The starting design is a helical minibinder of 63 residues, modelled against a PBECR4 domain-containing protein from Staphylococcaceae. All structures and binding effects here come from computation, not experiment.

Target sequence: MNKYYIINSLNEIDLQMVVNDYLESFTKERLLIHTTYEKLKEFEIRFSKRDIHHLLGFHKVINKNNHATKTLQSILEGNLTIKEMRKHPNFGEIKNRLLNYNFLHKCFIDKKIKLCVIPKEKNKNPQKLEVVFIDHHNDIRMLLGLKMDCSKKYYVPATMYQMNDSSVYNRTKRTNITSIEWKPY

Starting design: MTLEEAFRAAGISPRYVRMILDTMKRYPNSPLGKLYRAIEASGKPISFREFQARFLARLAEEA

A model of the two together, with the target as the first chain:
Amino acid sequence: MNKYYIINSLNEIDLQMVVNDYLESFTKERLLIHTTYEKLKEFEIRFSKRDIHHLLGFHKVINKNNHATKTLQSILEGNLTIKEMRKHPNFGEIKNRLLNYNFLHKCFIDKKIKLCVIPKEKNKNPQKLEVVFIDHHNDIRMLLGLKMDCSKKYYVPATMYQMNDSSVYNRTKRTNITSIEWKPY
Amino acid sequence: MTLEEAFRAAGISPRYVRMILDTMKRYPNSPLGKLYRAIEASGKPISFREFQARFLARLAEEA
């Protein structure tokens, strides 16, 4: 409540507030994470303005070929609301992402994520994720996966979803996170 | 009490209050913008709890 927009139910989802909250909470600074893993003791995450589009799965419920920037601007203007998204036959595919949007805040604003997965073997990493955050949120397990940016200098959020019991990432060794720090650009 | 004062009295950080109010004002014809304008036009002081109830009622009407 005090620091960011909290979603408790589907009826409370205001997409305009979600996108503005994301821009304010995640895109203004860079994120520096330290771990106990010798080969990745420190890494940086950057959240871009457009990343929320694929993280919440908006591409699945908007007619294809719309650019992420156009969709996000329509949301910010109030011209695209959850009412319109709920009419799309694929809405059920993104419902849990929307309900668990605050998983991002649990991890990086409240700094309650204590472990990550750093996959070491390509044959046990079907999504080719470089760093994975897994934790419980609202009584389900959520996954946030990172990929290296093409610049090779920082990681970017690639995917977020409810993890099922069969996921290979359930069985991958965990690495301790020792600090989570926001730094100015 | 203004809406800004109500948010701050509820313990919402100054940074986040500014973000919310700026969103409401920037897009005055959006559903959130219309809510803001209706509250201000009434001239009545509002608590955060009252704002929250109207916010949720608006979302329910739009669903």

The binder sits on the target mainly through helices 2 and 4. Its Ser13 and Tyr16 meet the target's N-terminal loop, while its Arg15, Met19 and Thr23 follow the target helix running from Gln16 to Glu24. Binder Leu32 and Phe55 share target Met17, and helix 4 continues past target Glu12 and Asp14. Each trial mutates the working design, meaning the best one so far.

Trial 1 is L32S+L59N. Binder Leu32 rests against target Gln16 and Met17, and Leu59 against target Glu12 and Asp14. When the pair is introduced, the complex is predicted to be much weaker. The variant cannot be placed reliably on the target. Both mutations trade a leucine for a smaller polar group, so lost nonpolar surface is a plausible cause.

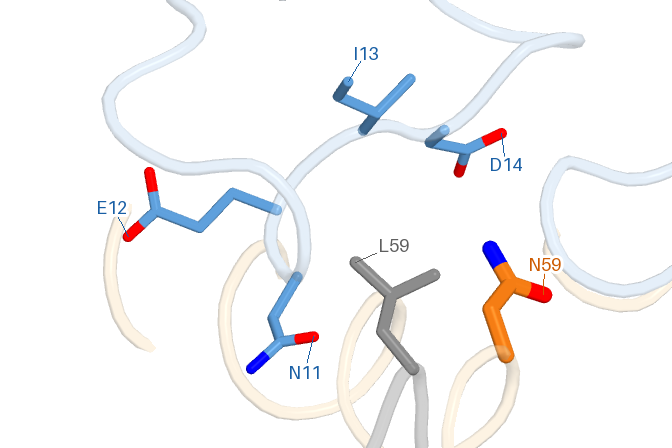
L59N beside target Asn11, Glu12, Ile13 and Asp14, with the old side chain gray, the new one orange and the target's residues blue. Only one of the repeated predictions is pictured each time, with dashes for its possible hydrogen bonds; the text goes by what most predictions agree on, which may be fewer bonds.

Trial 2 is R15Q+E62D. Binder Arg15 forms a salt bridge with target Glu24 and hydrogen-bonds to its backbone, while the backbone of Glu62 bonds to target Lys83. The computed binding call is a large loss. No dependable pose emerges. Neutral glutamine cannot keep the salt bridge, which may matter, although the aspartate could also contribute.

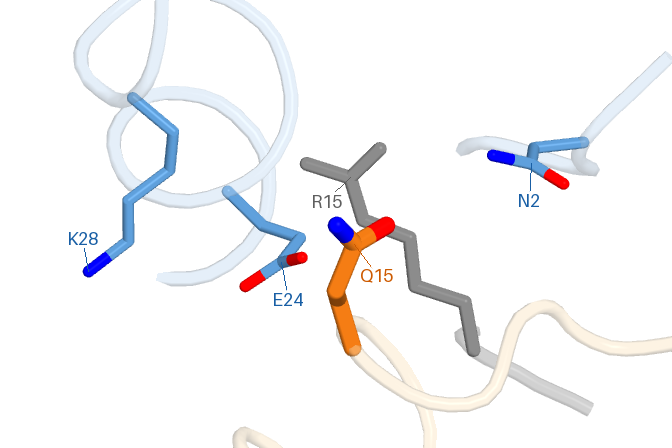
R15Q with target Asn2, Glu24 and Lys28.

Trial 3 is I12K+R26K+F55Y. Binder Ile12 grazes target Met1 and Asn2, Arg26 has no lasting contact, and Phe55 lies against target Asp14 and Met17. The modelled interaction suffers badly. The binder's position becomes uncertain. Tyrosine's hydroxyl may be costly to bury near Met17, but the mutations cannot be judged separately.

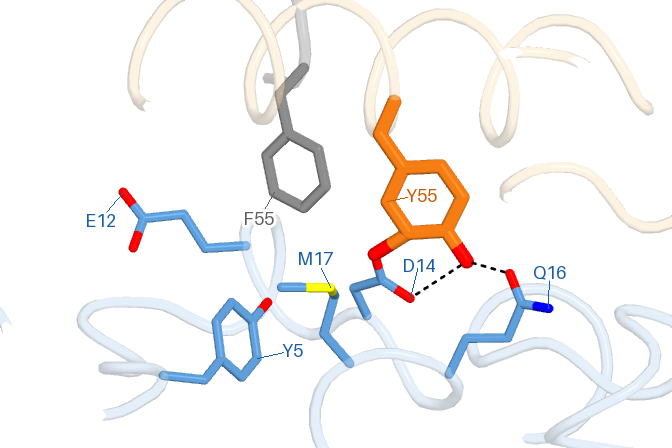
F55Y among target Tyr5, Glu12, Asp14, Gln16 and Met17.

Trial 4 is Y27R+L56Q+E62T. Binder Tyr27 covers target Leu76 and Glu77, Leu56 touches target Glu12, and Glu62 has its backbone bond to target Lys83. For this binder, the predicted association is strongly disfavored relative to the working design. There is no trustworthy complex to inspect. Arginine could in principle pair with Glu77, but it may cover Leu76 less well than tyrosine does.

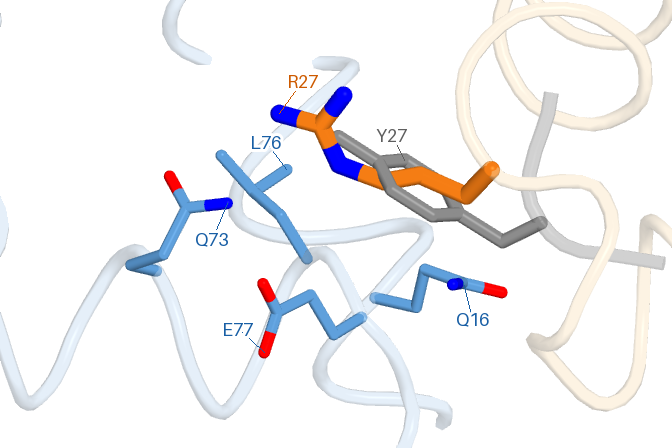
Y27R near target Gln16, Gln73, Leu76 and Glu77.

Trial 5 is L56A+R58Q+E62Q. Besides Leu56 at target Glu12 and Glu62 at target Lys83, it changes binder Arg58, which forms a salt bridge with target Asp14. With these mutations, the complex is expected to be far weaker. The model finds no convincing placement. Removing both bulk and positive charge beside an acidic patch may be responsible.

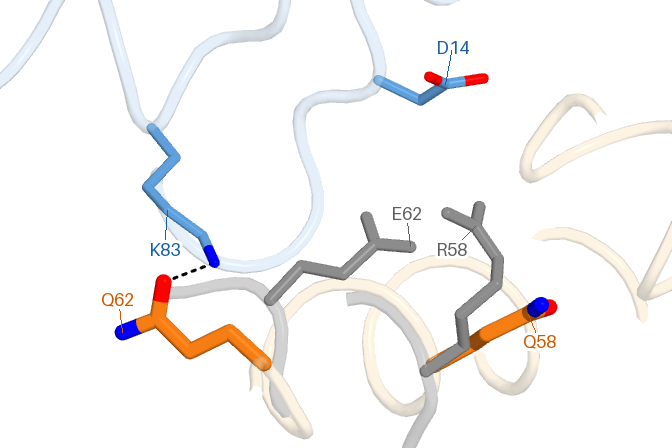
E62Q and R58Q with target Asp14 and Lys83.

Trial 6 is R26H+A63S. Binder Arg26 has no regular partner on the target, and Ala63 only brushes target Lys83 and Arg86. The predicted binding call is a heavy loss. Again the pose is unresolved, and the contacts do not explain why. Such peripheral changes having this effect suggests that the starting pose is fragile, so explanations for the earlier losses deserve caution.

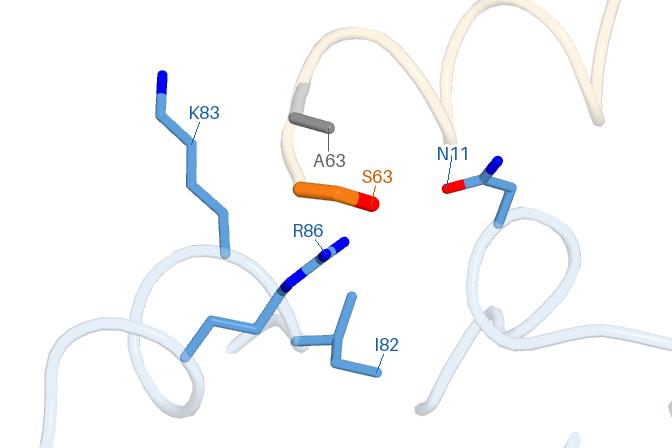
A63S laid onto the earlier design's pose, with target Asn11, Ile82, Lys83 and Arg86.

Trial 7 is G11L+I12Y+F55M. Binder Gly11 and Ile12 lightly touch the target's N-terminus, and Phe55 contacts target Asp14 and Met17. The computed interaction suffers severely. No clear binding mode remains. Larger side chains may strain or crowd the loop, and flexible methionine may be a poor substitute for a flat ring.

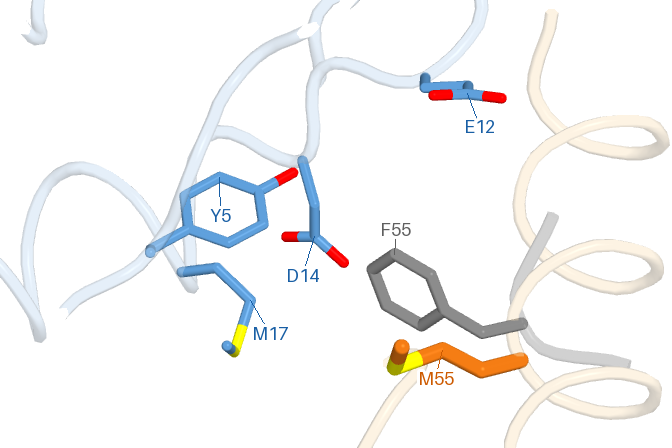
F55M with target Tyr5, Glu12, Asp14 and Met17.

Trial 8 is M19K+Y27W. Binder Met19 lies along target Asn20, Asp21 and Glu24, and Tyr27 against target Leu76 and Glu77. The predicted association is heavily disfavored against the working design. The variant has no credible docked position. Lysine looks complementary to those acids, but the site may need an uncharged side chain, or tryptophan may fit poorly where tyrosine sits.

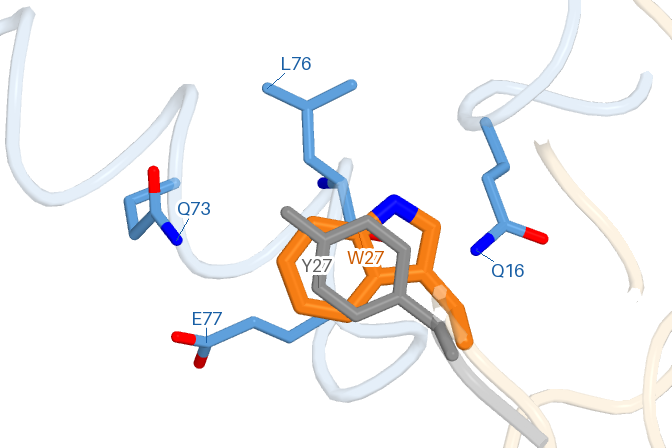
Y27W near target Gln16, Gln73, Leu76 and Glu77.

Trial 9 is P31I+L56V. Binder Pro31 touches target Gly78, and Leu56 touches target Glu12. When both are introduced, the modelled complex is tighter, and this variant becomes the working design. Val56 still meets Glu12, while Ile31 has no persistent target contact. Binder Thr23 stops resting on target Asn20, and the salt bridge from binder Arg58 to target Asp14 disappears. The contacts do not account for the gain, though replacing proline might let helix 3 settle differently.

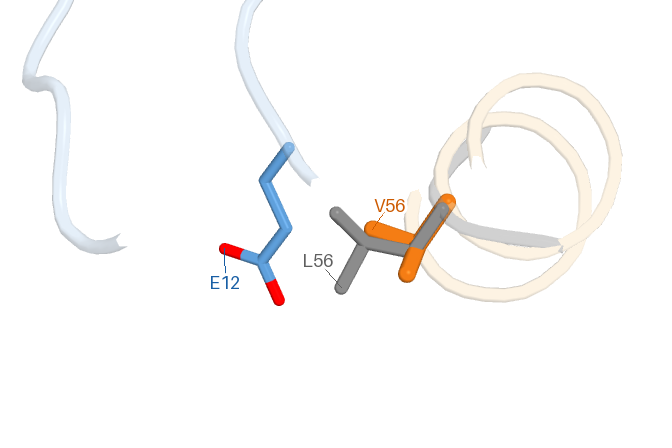
L56V beside target Glu12.

Trial 10 is A10D+V56R+A57R. Binder Ala10 just reaches target Met1, Val56 sits against target Glu12, and Ala57 has no stable contact. The computed binding call is a large gain, and these mutations join P31I in the working design. Arg56 lies against Glu12 without a modelled salt bridge, and neither Asp10 nor Arg57 holds a target contact. Elsewhere, binder Ser13 gains a backbone hydrogen bond with target Asn2 and contact with Lys3, and binder Met19 reaches target Met17. Positive charge near the target's Glu12 and Asp14 may help, but no single mutation can take the credit.

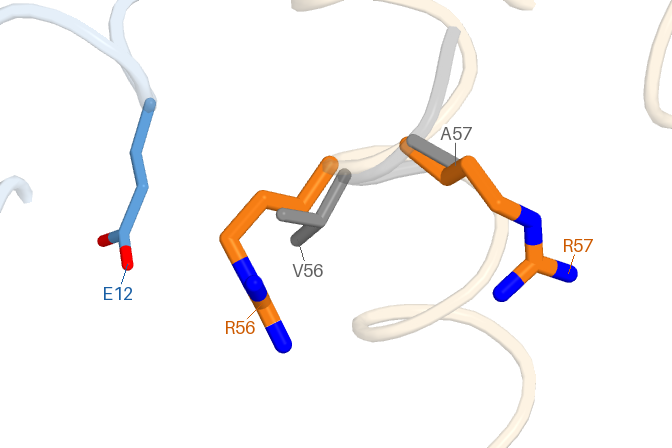
V56R and A57R with target Glu12.

Trial 11 is M19N+I31R. Binder Met19 now spans target Met17, Asn20, Asp21 and Glu24, while Ile31 has no steady partner. The predicted interaction suffers greatly. The complex can no longer be modelled with confidence. As with lysine earlier, a polar replacement for Met19 may give up useful nonpolar contact, although each came with another mutation.

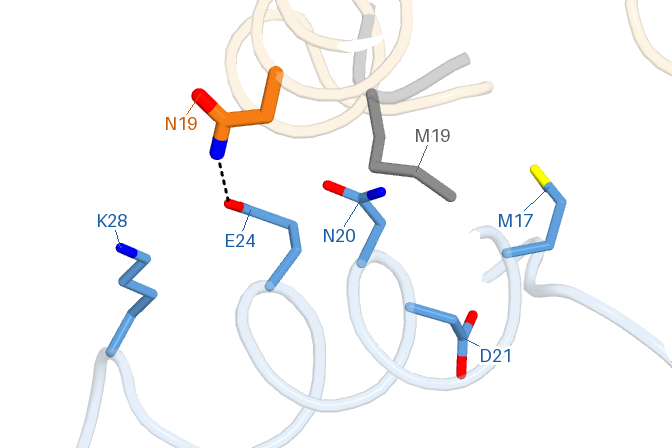
M19N with target Met17, Asn20, Asp21, Glu24 and Lys28.

Trial 12 is I12V+T23N. Binder Ile12 leans on target Asn2, while Thr23 touches target Gln16 and hydrogen-bonds to Asn20. For this binder, the computed association is disfavored relative to the working design. Val12 keeps its contact, and Asn23 bonds to and lies against Asn20 but leaves Gln16. Binder Gly11 and Tyr16 gain contacts with target Asn2, whereas binder Leu32 loses target Met17. Poorer coverage around Gln16 and Met17 may outweigh those additions.

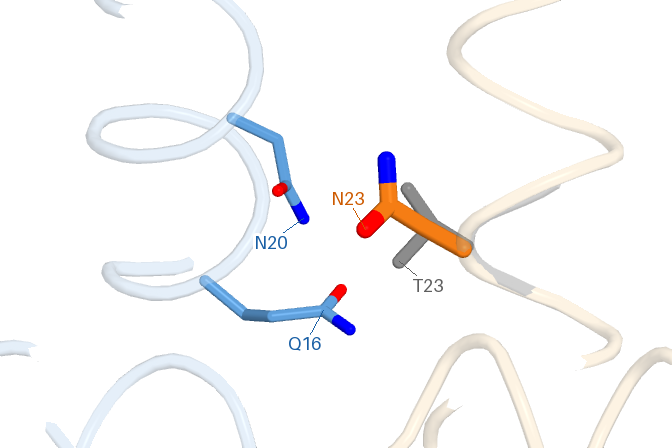
T23N with target Gln16 and Asn20.

Trial 13 is I20L+T23N+F55V. Binder Ile20 skims target Met17, Thr23 meets target Gln16 and Asn20, and Phe55 covers target Asp14 and Met17. With these mutations, the complex is predicted to be much weaker. Leu20 contacts Met17 and Asn20, and Asn23 hydrogen-bonds to Gln16, Asn20 and the backbone of target Leu76, but Val55 reaches only Asp14. The binder shifts, and its Ser13 loses target Asn2 and Lys3, although new contacts form nearby. Losing the ring over Met17 and the loop's backbone bond may cost more than the new bonds return.

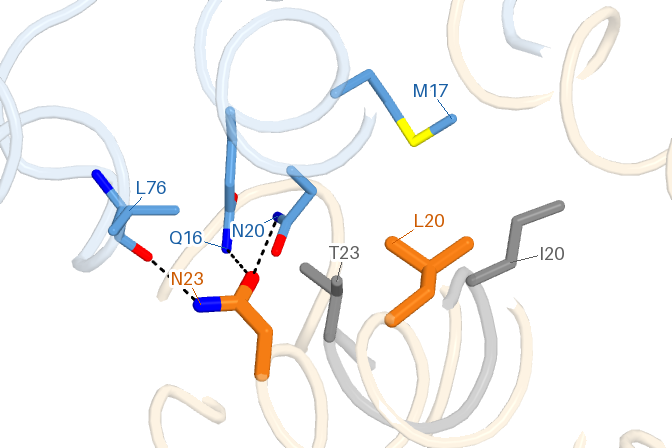
T23N and I20L with target Gln16, Met17, Asn20 and Leu76.

Trial 14 is S13E+I20L+T23N. Binder Ser13 bonds backbone to backbone with target Asn2 and touches Lys3, Ile20 is at the edge of target Met17, and Thr23 meets target Gln16 and Asn20. The predicted binding call is a loss. Glu13 keeps Lys3 but loses the backbone bond, Leu20 settles against Met17, and Asn23 bonds to Gln16 and Asn20. Binder Met19 loses target Met17 and Asp21, and binder Ser30 loses its bond to Gln16, so the new contacts may simply displace old ones. The drop is smaller than in trial 13, consistent with a benefit from keeping Phe55.

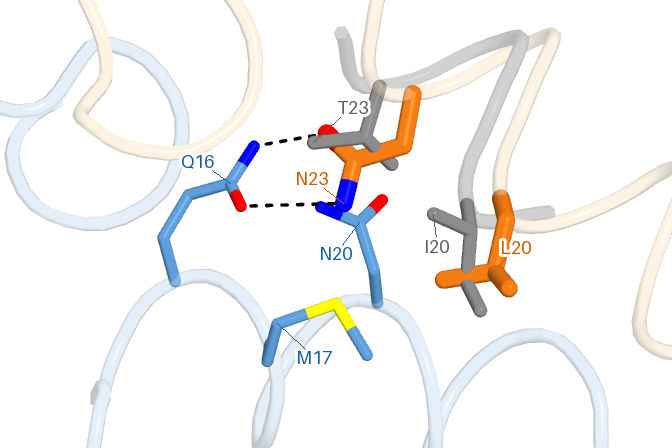
T23N and I20L with target Gln16, Met17 and Asn20.

Trial 15 is I20L+R37A. Binder Ile20 makes only slight contact with target Met17, and Arg37 has no consistent contact with the target. The modelled interaction suffers. Leu20 sits more fully against Met17, and Ala37 makes no lasting contact, so the contacts leave the loss unexplained. Leucine may disturb the binder's own packing, or the missing positive charge may matter.

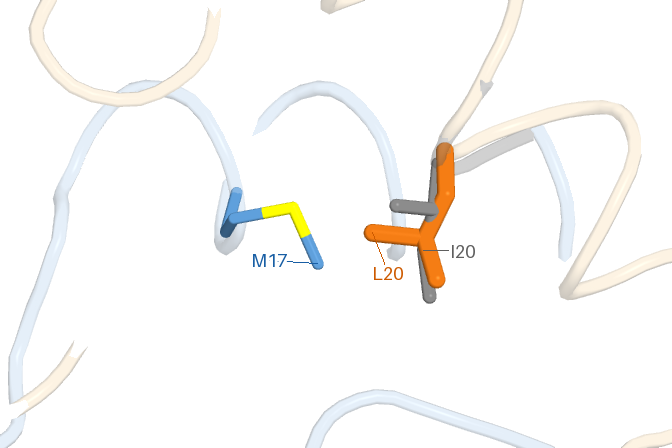
I20L beside target Met17.

The best design overall comes from trial 10 and carries A10D+P31I+L56R+A57R relative to the start. It is predicted to bind far better than the starting design, with a confidently modelled interface.

Final design: MTLEEAFRADGISPRYVRMILDTMKRYPNSILGKLYRAIEASGKPISFREFQARFRRRLAEEA

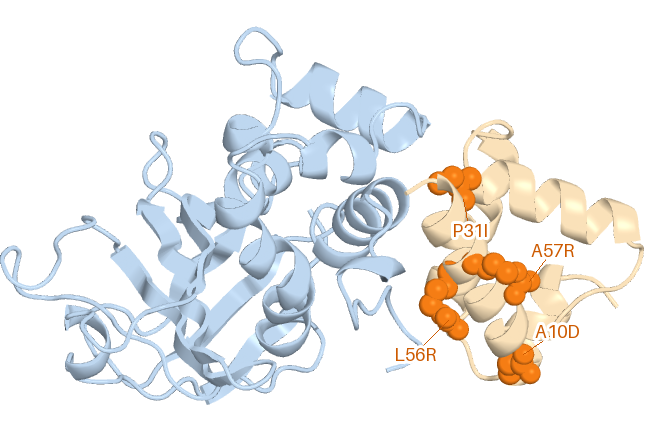
The final complex, with the target pale blue, the binder pale orange and side chains that differ from the start as orange spheres.

The predictions favor nonpolar and aromatic cover around target Met17, supplied by binder Tyr16, Met19, Leu32 and Phe55. Binder Tyr27 lies over target Leu76 and Glu77, and Leu59 over target Glu12 and Asp14. The favored polar contacts run from binder to target: Ser13 to the Asn2 backbone, Arg15 to Glu24, Thr23 to Asn20, Ser30 to Gln16, and the Glu62 backbone to Lys83. The favored design also has isoleucine at binder position 31, aspartate at 10, and arginines at 56 and 57 near the target's acidic patch.

The predictions argue against polar replacements for binder Met19, Leu32 or Leu59, against replacing Phe55 or Tyr27, and against neutralizing Arg15. Asparagine at binder position 23 and leucine at 20 appear only in weaker predicted complexes, even when they add contacts. Because every trial combines mutations, these preferences are inferences and none is established for a single position.